Side-chain changes in a nanobody against RamR

The target, the LuxR-type helix-turn-helix domain of the Streptomyces coelicolor response regulator RamR: LKGAEMPLTTRELGVLTLASQGAPIAEIAARLHLSRGTVRNYMATAVRKVGARNRVDAIRIVQSAG

The starting binder, a 124-residue nanobody: QVQLVESGGGLVQPGGSLRLSCAASGFTLSDYMMGWFRQDPGKEREFVAALLAGRSITAYADSVKGRFTISRDNAKNTLYLQMNNPKPEDTAVYYCARGKDLLGLGLVEDFDYWGQGTQVTVSS

Folding the sequences together gives this model.
């Protein structure tokens, strides 16, 4: 959890934002004009940067308003 | 009434520093995703940085990463952009903005309230 304050890039924020809305990898890739592999890489990096254990945990963390 | 008022802009030399402030009223700043954007004349507003609601999670454009820091002071209901090591390319009007939702893509349409802007000029 010590990595929970590592800055995201705009791509990483975008990937988390769309995932939090329920978009599957393929939809995220299409909307951001990226390959599915690139989206998975951005997702994995974003998960680590917010200090999450996995994608579901990352979404919960970024949706917590307090 | 929701208001965002930027201040702290001005002339700064390359390698120096400048801190922009955005005083928020009519809402609790920490309840929203907040962002900084900038705009050159004749161009569209460009994303600079975002700070997510309630937590210290931040996002930055690649062009400012490692040089600019977004933060907030909840007691003062004020958002900040610390600009270290500014470059001539950072010359722009800087805008503070409030997000429509807890998250966003860093696009102008993700934000519903905007300040008037403050000019930052980095001498060449």
């Amino acid at each position: 959890l010590k990595g929970a304050e590592m800055p995201l890039t705009t791509r990483e924020l975008g990937v988390l934002t769309l995932a939090s809305q329920g978009a599957p990898i393929a939809e995220i890739a299409a909307r951001l004009h990226l390959s599915r592999g690139t989206v998975r890489n951005y997702m994995a990096t974003a998960v680590r940067k917010v200090g999450a254990r996995n994608r579901v945990d990352a979404i919960r963390i970024v949706q917590s308003a307090g | 009434q929701v208001q965002l008022v930027e201040s702290g802009g001005g002339l700064v030399q390359p390698g120096g520093s400048l801190r922009l402030s955005c005083a928020a009223s009519g809402f609790t700043l920490s309840d929203y995703m907040m962002g900084w954007f900038r705009q050159d004349p004749g161009k569209e507003r460009e994303f600079v940085a975002a700070l997510l609601a309630g937590r210290s999670i931040t996002a930055y454009a690649d062009s400012v990463k490692g040089r600019f820091t977004i933060s907030r002071d909840n007691a003062k209901n004020t958002l900040y952009l610390q600009m270290n090591n500014p470059k001539p390319e950072d010359t722009a009007v800087y805008y503070c903005a409030r997000g429509k939702d807890l998250l966003g893509l860093g696009l102008v349409e993700d934000f519903d309230y905007w300040g008037q802007g403050t000019q930052v000029t980095v001498s060449s």

The site spanned the target's early loop around Leu8, the helix from Thr10 to Ser20, and a later patch including Val50 and Ile61 to Ala65. The nanobody's CDR2 and adjoining framework lay across Leu8, Val50 and Val62, while CDR3 covered Thr17 and reached Gln63. Numbering here is sequential along each chain and follows no antibody scheme.

Every structure and binding effect described here was computed, and none was measured. Each variant was made from, and compared with, the best design up to that point, which we will call the working design.

1. We began in CDR3 with Gly104→Leu, and the predicted interaction lost much of its strength. The glycine's backbone had hydrogen-bonded to target Thr17, whereas the leucine variant could not be placed reliably on the target. A bulky side chain probably had no room so close to the helix, and the starting design stayed.

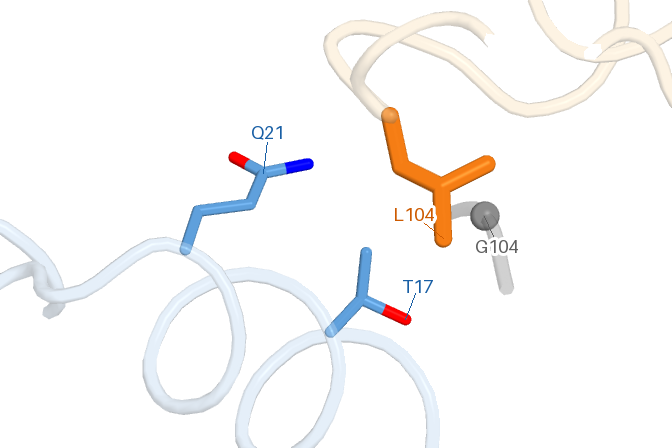
Gly104→Leu, overlaid on the earlier pose near target Thr17 and Gln21, with the old side chain in gray, the new in orange and target residues in blue. Dashes in these pictures mark polar contacts in a single prediction; the discussion ignores those that don't recur across predictions.

2. With Ser56→Asn in CDR2 and Gly106→Ala in CDR3, the modelled association seemed to improve. Ser56 had only grazed target Glu5, and asparagine found no lasting partner. Ala106, however, rested a methyl group against target Thr10, where glycine had made no regular contact. That was a plausible source of the gain, though the substitutions were not separated. Both entered the working design.

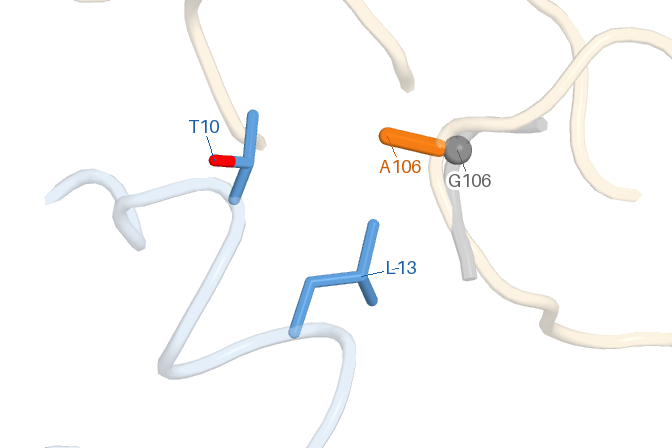
Gly106→Ala beside target Thr10 and Leu13.

3. For Ile57→Gln in CDR2, the prediction was a large loss of affinity. Glutamine kept isoleucine's contacts with target Leu8 and Val50 and added a hydrogen bond to the backbone of target Met6. Binder Arg55 also no longer sat close to the like charge of target Arg60. These contacts did not explain the loss, and we kept isoleucine.

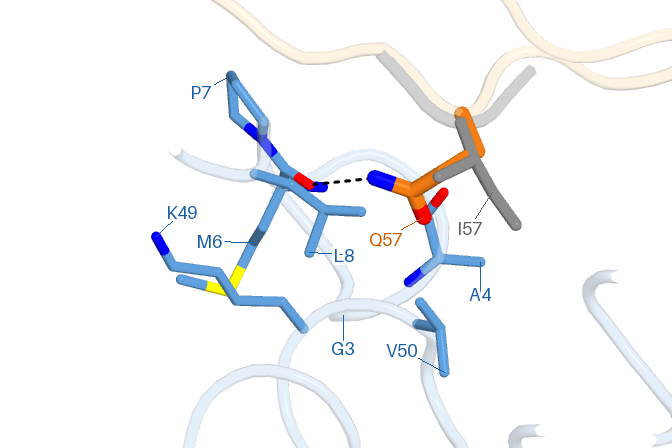
Ile57→Gln among target Met6, Leu8 and Val50.

4. Against the working design, a variant with Ala53→Leu and Thr58→Ser in CDR2 and Leu102→Lys in CDR3 was predicted to bind better. Ala53 had just brushed target Ala65, while leucine lay against both it and Gln63. Lys102 gave up target Ala65 but hydrogen-bonded to the backbone of Gln63, and Ser58 preserved the backbone bond to target Leu8.

Nearby, binder Gly54 gained backbone bonds to target Val62 and Ser64, and Leu52 reached target Leu13. Binder Arg55 left the vicinity of target Arg60, while Ala106 loosened from target Thr10. The substitutions may together have seated CDR2 more closely, and all three were carried forward.

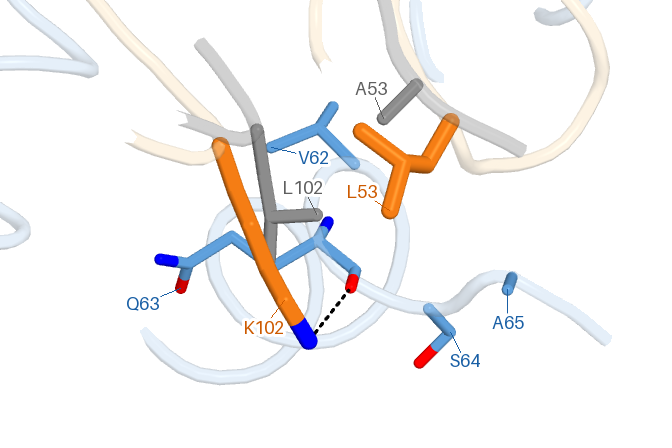
Ala53→Leu and Leu102→Lys beside target Val62 to Ala65.

5. The Ile57→Leu, Ala106→Leu variant showed poorer predicted binding. Leu106 pressed against target Thr10 and Leu13, which alanine had only skimmed, but Leu57 kept target Val50 and lost Leu8. Binder Ala59 lost its contacts too, and Tyr60 its backbone bond to target Leu8. Either leucine may have lifted this strand away, and neither was kept.

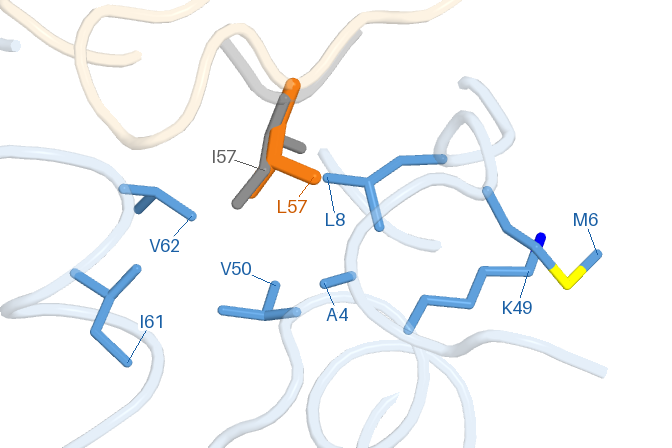
Ile57→Leu near target Leu8 and Val50.

6. The interaction made by the Gly104→Ala variant was predicted to keep about the same strength. The backbone bond to target Thr17 survived, while binder Met33 met target Leu13 and Ala106 regained target Thr10. So this position apparently had space for a methyl group, though not for leucine. With no clear gain, glycine stayed.

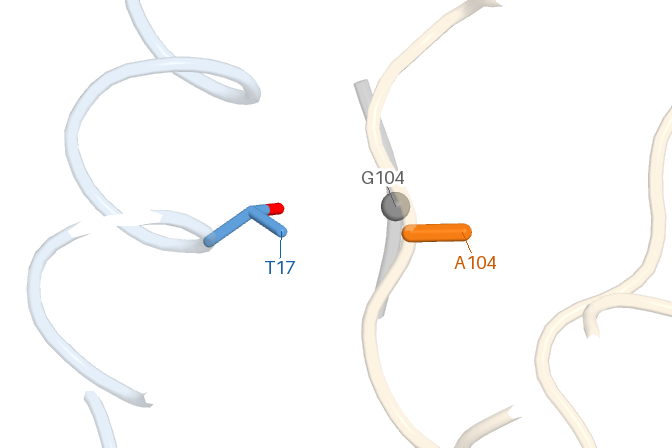
Gly104→Ala next to target Thr17.

7. With Leu53→Ala, Lys102→Leu and Ala106→Gly, the computed association deteriorated sharply. Ala53 lost target Gln63, Leu102 traded the hydrogen bond to that residue for contact with target Ala65, and Gly106 had no dependable contact. Binder Gly54 also lost its bond to target Val62, and Phe47 and Leu52 slipped off the target's first helix. The combined reversal seemed to loosen much of the interface, and we set it aside.

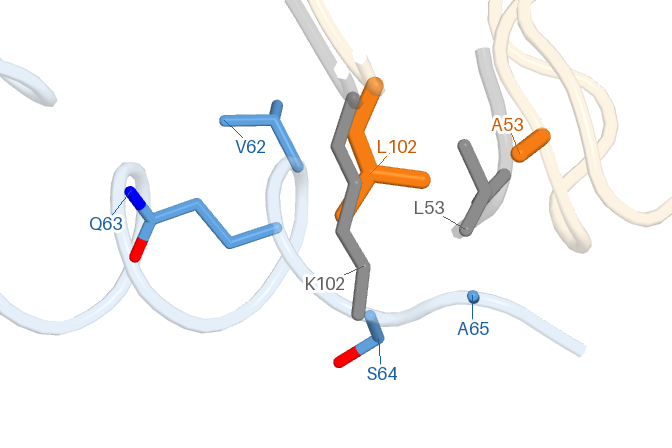
Leu53→Ala and Lys102→Leu near target Gln63 and Ala65.

8. For Ala106→Arg, the predicted outcome was a steep fall in affinity. Alanine had lightly touched target Thr10 and Leu13, but arginine gave no trustworthy model of the complex. Its length, or its positive charge near target Arg11, may have been the obstacle. Alanine remained.

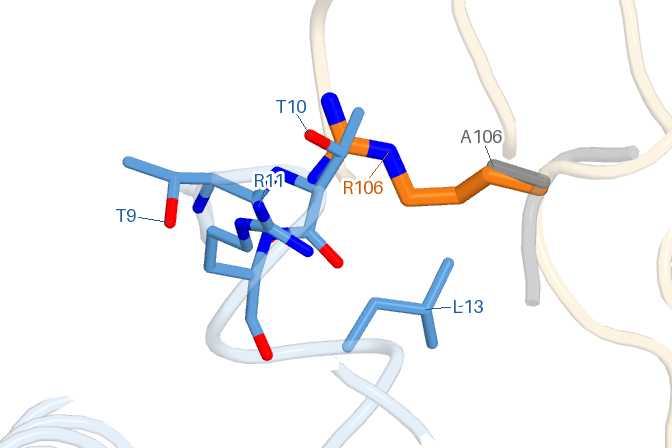
Ala106→Arg, overlaid on the earlier pose near target Thr10, Arg11 and Leu13.

9. Compared with the working design, Leu53→Gly and Arg55→Ser in CDR2, with Leu103→Trp in CDR3, were expected to bind worse. Tryptophan added target Ser20 to leucine's contacts with Thr17, Val62 and Gln63. But Gly53 fell out of contact, and Ser55 lacked arginine's hydrogen bonds to the backbone of target Val50 and Gly51. Binder Gly54 lost its backbone bonds as well. The CDR2 losses probably outweighed anything the larger ring offered, and nothing was adopted.

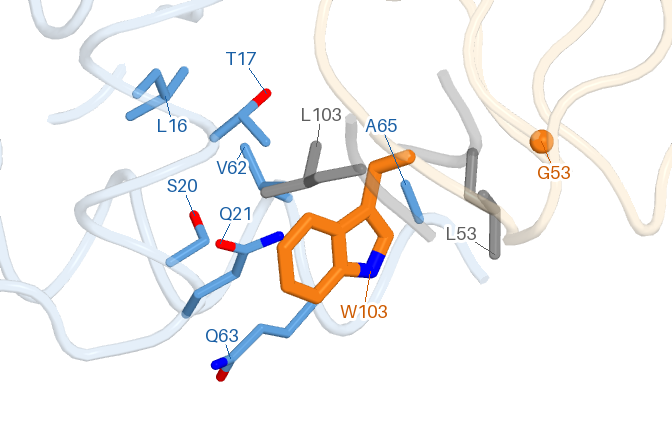
Leu103→Trp and Leu53→Gly with target Thr17, Ser20, Val62 and Gln63.

10. The variant with Asp31→Lys in CDR1 and Leu52→Gly and Ala59→Val in CDR2 showed far poorer modelled binding. Position 31 lost only a marginal contact with target Ala65, but Gly52 abandoned the hydrophobic surface of target Leu13 and Val62. Valine added target Thr9 and Thr10 to alanine's contacts, yet binder Tyr60 and Gly54 each lost backbone bonding. A cavity at 52, crowding at 59, or both could have been responsible. The working design stood.

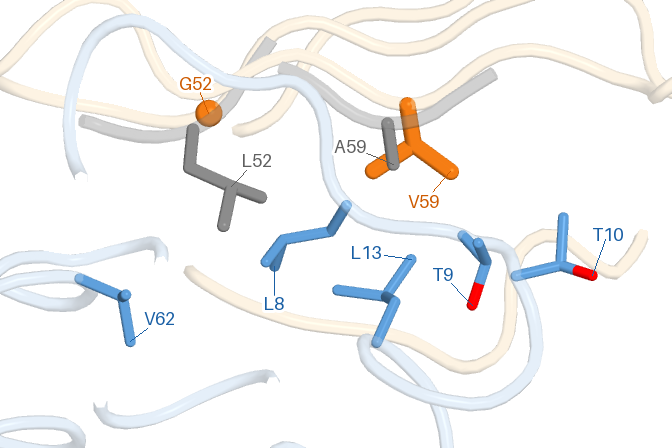
Ala59→Val and Leu52→Gly among target Leu8, Thr10, Leu13 and Val62.

11. The interaction made by the Leu53→Ala, Ser58→Thr, Ala106→Gly variant was predicted to weaken greatly. Thr58 kept the backbone bond to target Leu8, and Gly106 still grazed target Leu13. Ala53, however, let go of target Gln63 and Ala65, and binder Gly54 lost its bonds to target Val62 and Ser64. Lys102 was still present, so it apparently could not hold this arrangement alone. We dropped the variant.

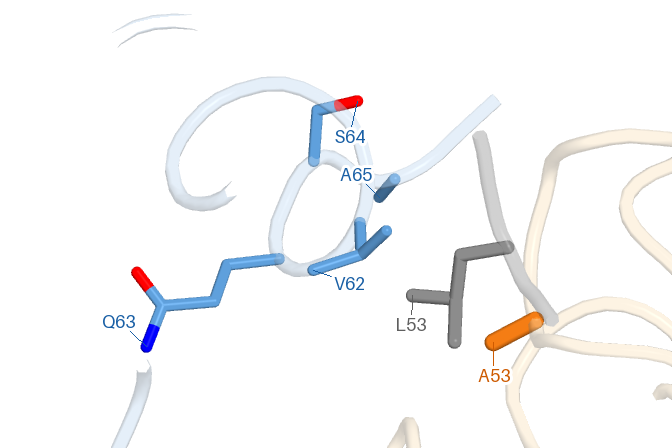
Leu53→Ala beside target Val62 to Ala65.

12. With Ser58→Ile and Ala59→His, the predicted association deteriorated badly. Ser58 had paired its backbone with target Leu8, and Ala59 had nestled against target Leu8 and Leu13. The variant settled into no credible pose, perhaps because so closely fitted a strand could not take the extra bulk. Neither substitution was retained.

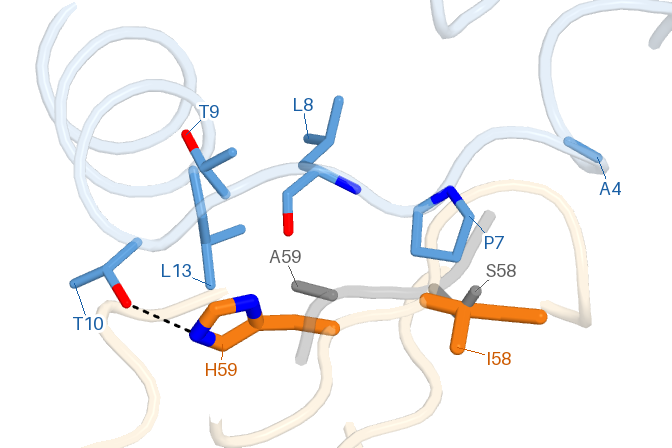
Ala59→His and Ser58→Ile near target Pro7, Leu8 and Leu13.

13. For Ile57→Ser and Ala59→Val, together with Leu105→Gln in CDR3, we again saw a large predicted loss of affinity. The original residues had covered target Leu8, Val50, Leu13 and the helix face of Gly14, Thr17 and Leu18. The variant's placement was uncertain, so we could only suspect lost hydrophobic cover or crowding at 59. It went no further.

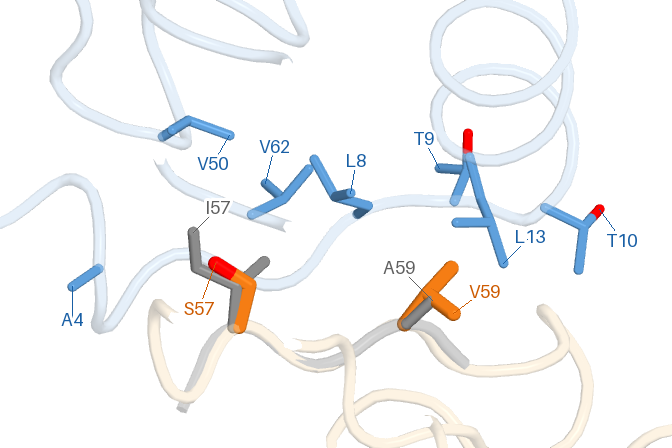
Ile57→Ser and Ala59→Val, overlaid on the earlier pose near target Leu8, Leu13 and Val50.

14. Relative to the working design, Arg55→Ile was computed to bind much worse. Isoleucine still lay against target Ile61 and added Val62, but it could not donate arginine's hydrogen bonds to the backbone of target Val50 and Gly51. Binder Leu52 and Leu53 also lost contacts. This single substitution suggested that arginine anchored the loop, and arginine stayed.

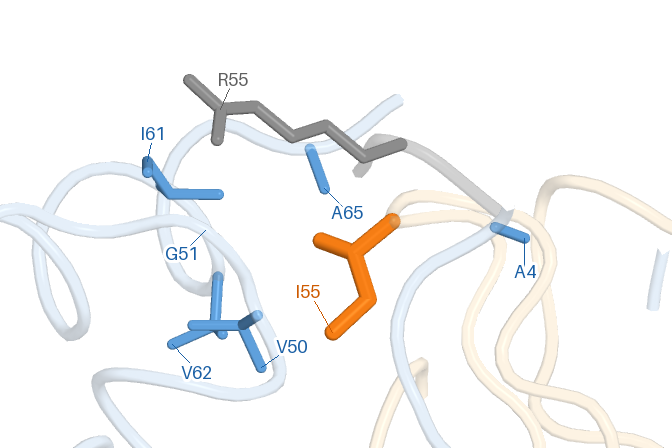
Arg55→Ile near target Val50, Gly51, Ile61 and Val62.

15. The Gly54→Phe, Leu103→Met variant showed much poorer predicted binding. Phenylalanine touched target Ile61 in place of glycine's backbone bonds to Val62 and Ser64, while methionine exchanged target Gln63 for Leu16. Binder Leu52 and Leu53 lost contacts too. The CDR2 turn may have needed glycine's compactness, though methionine could have contributed. Both substitutions were discarded.

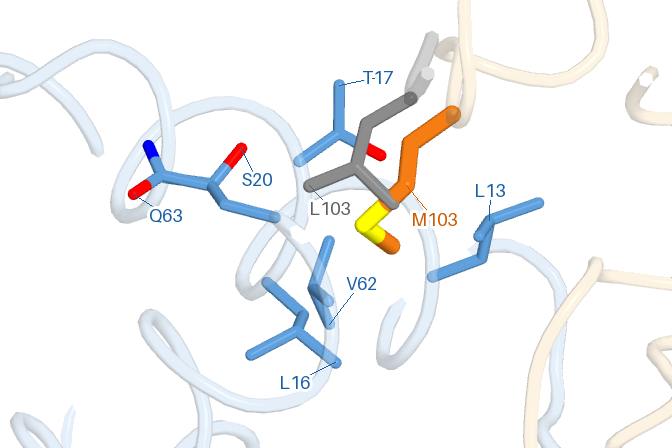
Leu103→Met among target Leu16, Thr17, Val62 and Gln63.

16. The interaction made by the Ile57→Tyr, Leu103→His variant was expected to lose a great deal of strength. Isoleucine had fitted against target Leu8 and Val50, and leucine against Thr17, Val62 and Gln63. No convincing complex emerged, possibly because rigid rings with polar groups suited these surfaces poorly. The working design was unchanged.

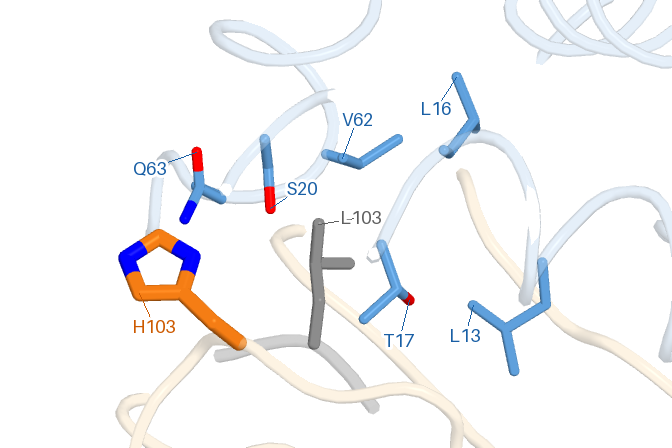
Leu103→His, overlaid on the earlier pose near target Thr17, Val62 and Gln63.

17. With Ile57→Gln, now in the presence of Leu53, Ser58 and Lys102, the modelled association seemed to improve. Glutamine again hydrogen-bonded to the backbone of target Met6 and kept Leu8 and Val50, but this time it also reached Val62. Notice that the same substitution had fared far worse in variant 3. Perhaps the reseated CDR2 now let it add a polar bond while keeping a snug fit. Gln57 joined the working design.

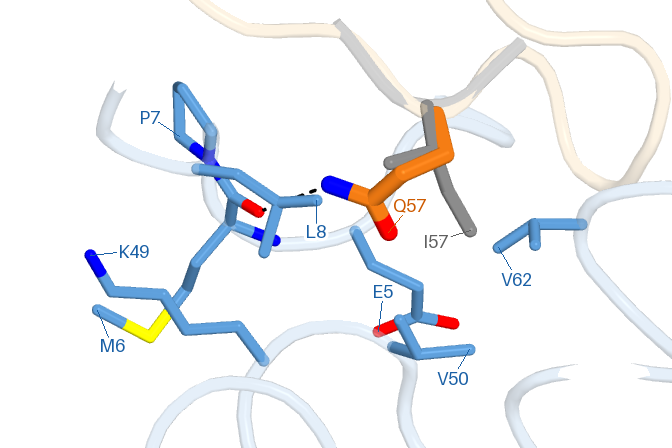
Ile57→Gln among target Met6, Leu8, Val50 and Val62.

18. For Gln57→Ile, Lys102→Leu and Ala106→Gly, the prediction was a large drop in affinity. Ile57 and Leu102 kept their nonpolar contacts but lost the hydrogen bonds to the backbones of target Met6 and Gln63, while Gly106 only skimmed target Leu13. Binder Leu53 also lost its backbone bond to target Val62 and its contact with Gln63. Nonpolar contact alone seemed a poor replacement, and the variant was not kept.

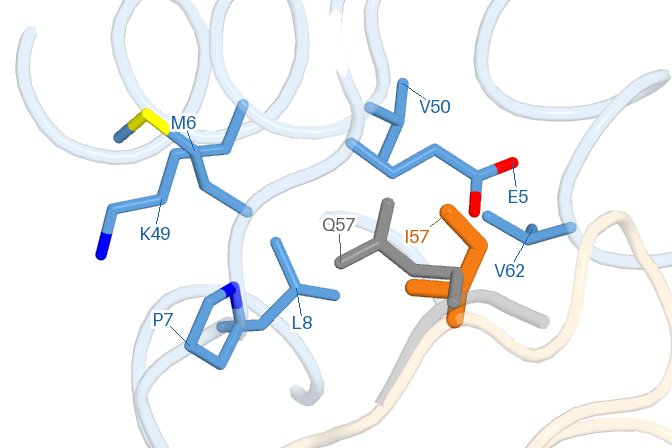
Gln57→Ile near target Met6, Leu8, Val50 and Val62.

The best design overall was variant 17, which carried Leu53, Asn56, Gln57, Ser58, Lys102 and Ala106. It had a confidently modelled interface and was predicted to bind far better than the starting nanobody.

Its sequence: QVQLVESGGGLVQPGGSLRLSCAASGFTLSDYMMGWFRQDPGKEREFVAALLLGRNQSAYADSVKGRFTISRDNAKNTLYLQMNNPKPEDTAVYYCARGKDKLGLALVEDFDYWGQGTQVTVSS

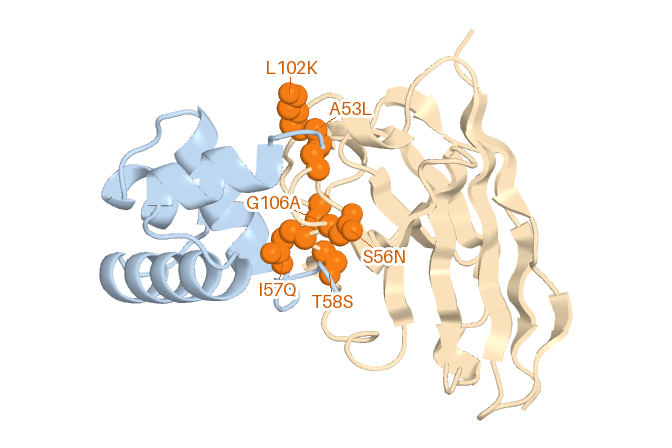
The final complex, with the target in pale blue, the binder in pale orange and the side chains that differ from the start as orange spheres.

So what did this target want? The predictions favored a binder that hydrogen-bonded to its exposed backbone. Binder Ser58 and Tyr60 paired with target Leu8, and binder Leu53 and Gly54 with the target's Val62 to Ser64 stretch. Long side chains with donor tips extended this pattern: Arg55 to target Val50 and Gly51, Lys102 to target Gln63, and Gln57 to target Met6, the last helping only after positions 53, 58 and 102 had changed.

Around those bonds, the favored design placed leucines at binder positions 52, 53, 103 and 105, covering target Leu13, Thr17, Leu18, Val62 and Gln63. The close approaches were best kept small, with glycine at 54, alanine at 59 and 106, and glycine or alanine at 104. The predictions argued against bulk at those positions, against trimming Leu52 or Leu53, and against trading the hydrogen-bond donors for purely hydrophobic side chains, although many of these changes were tested only in combination.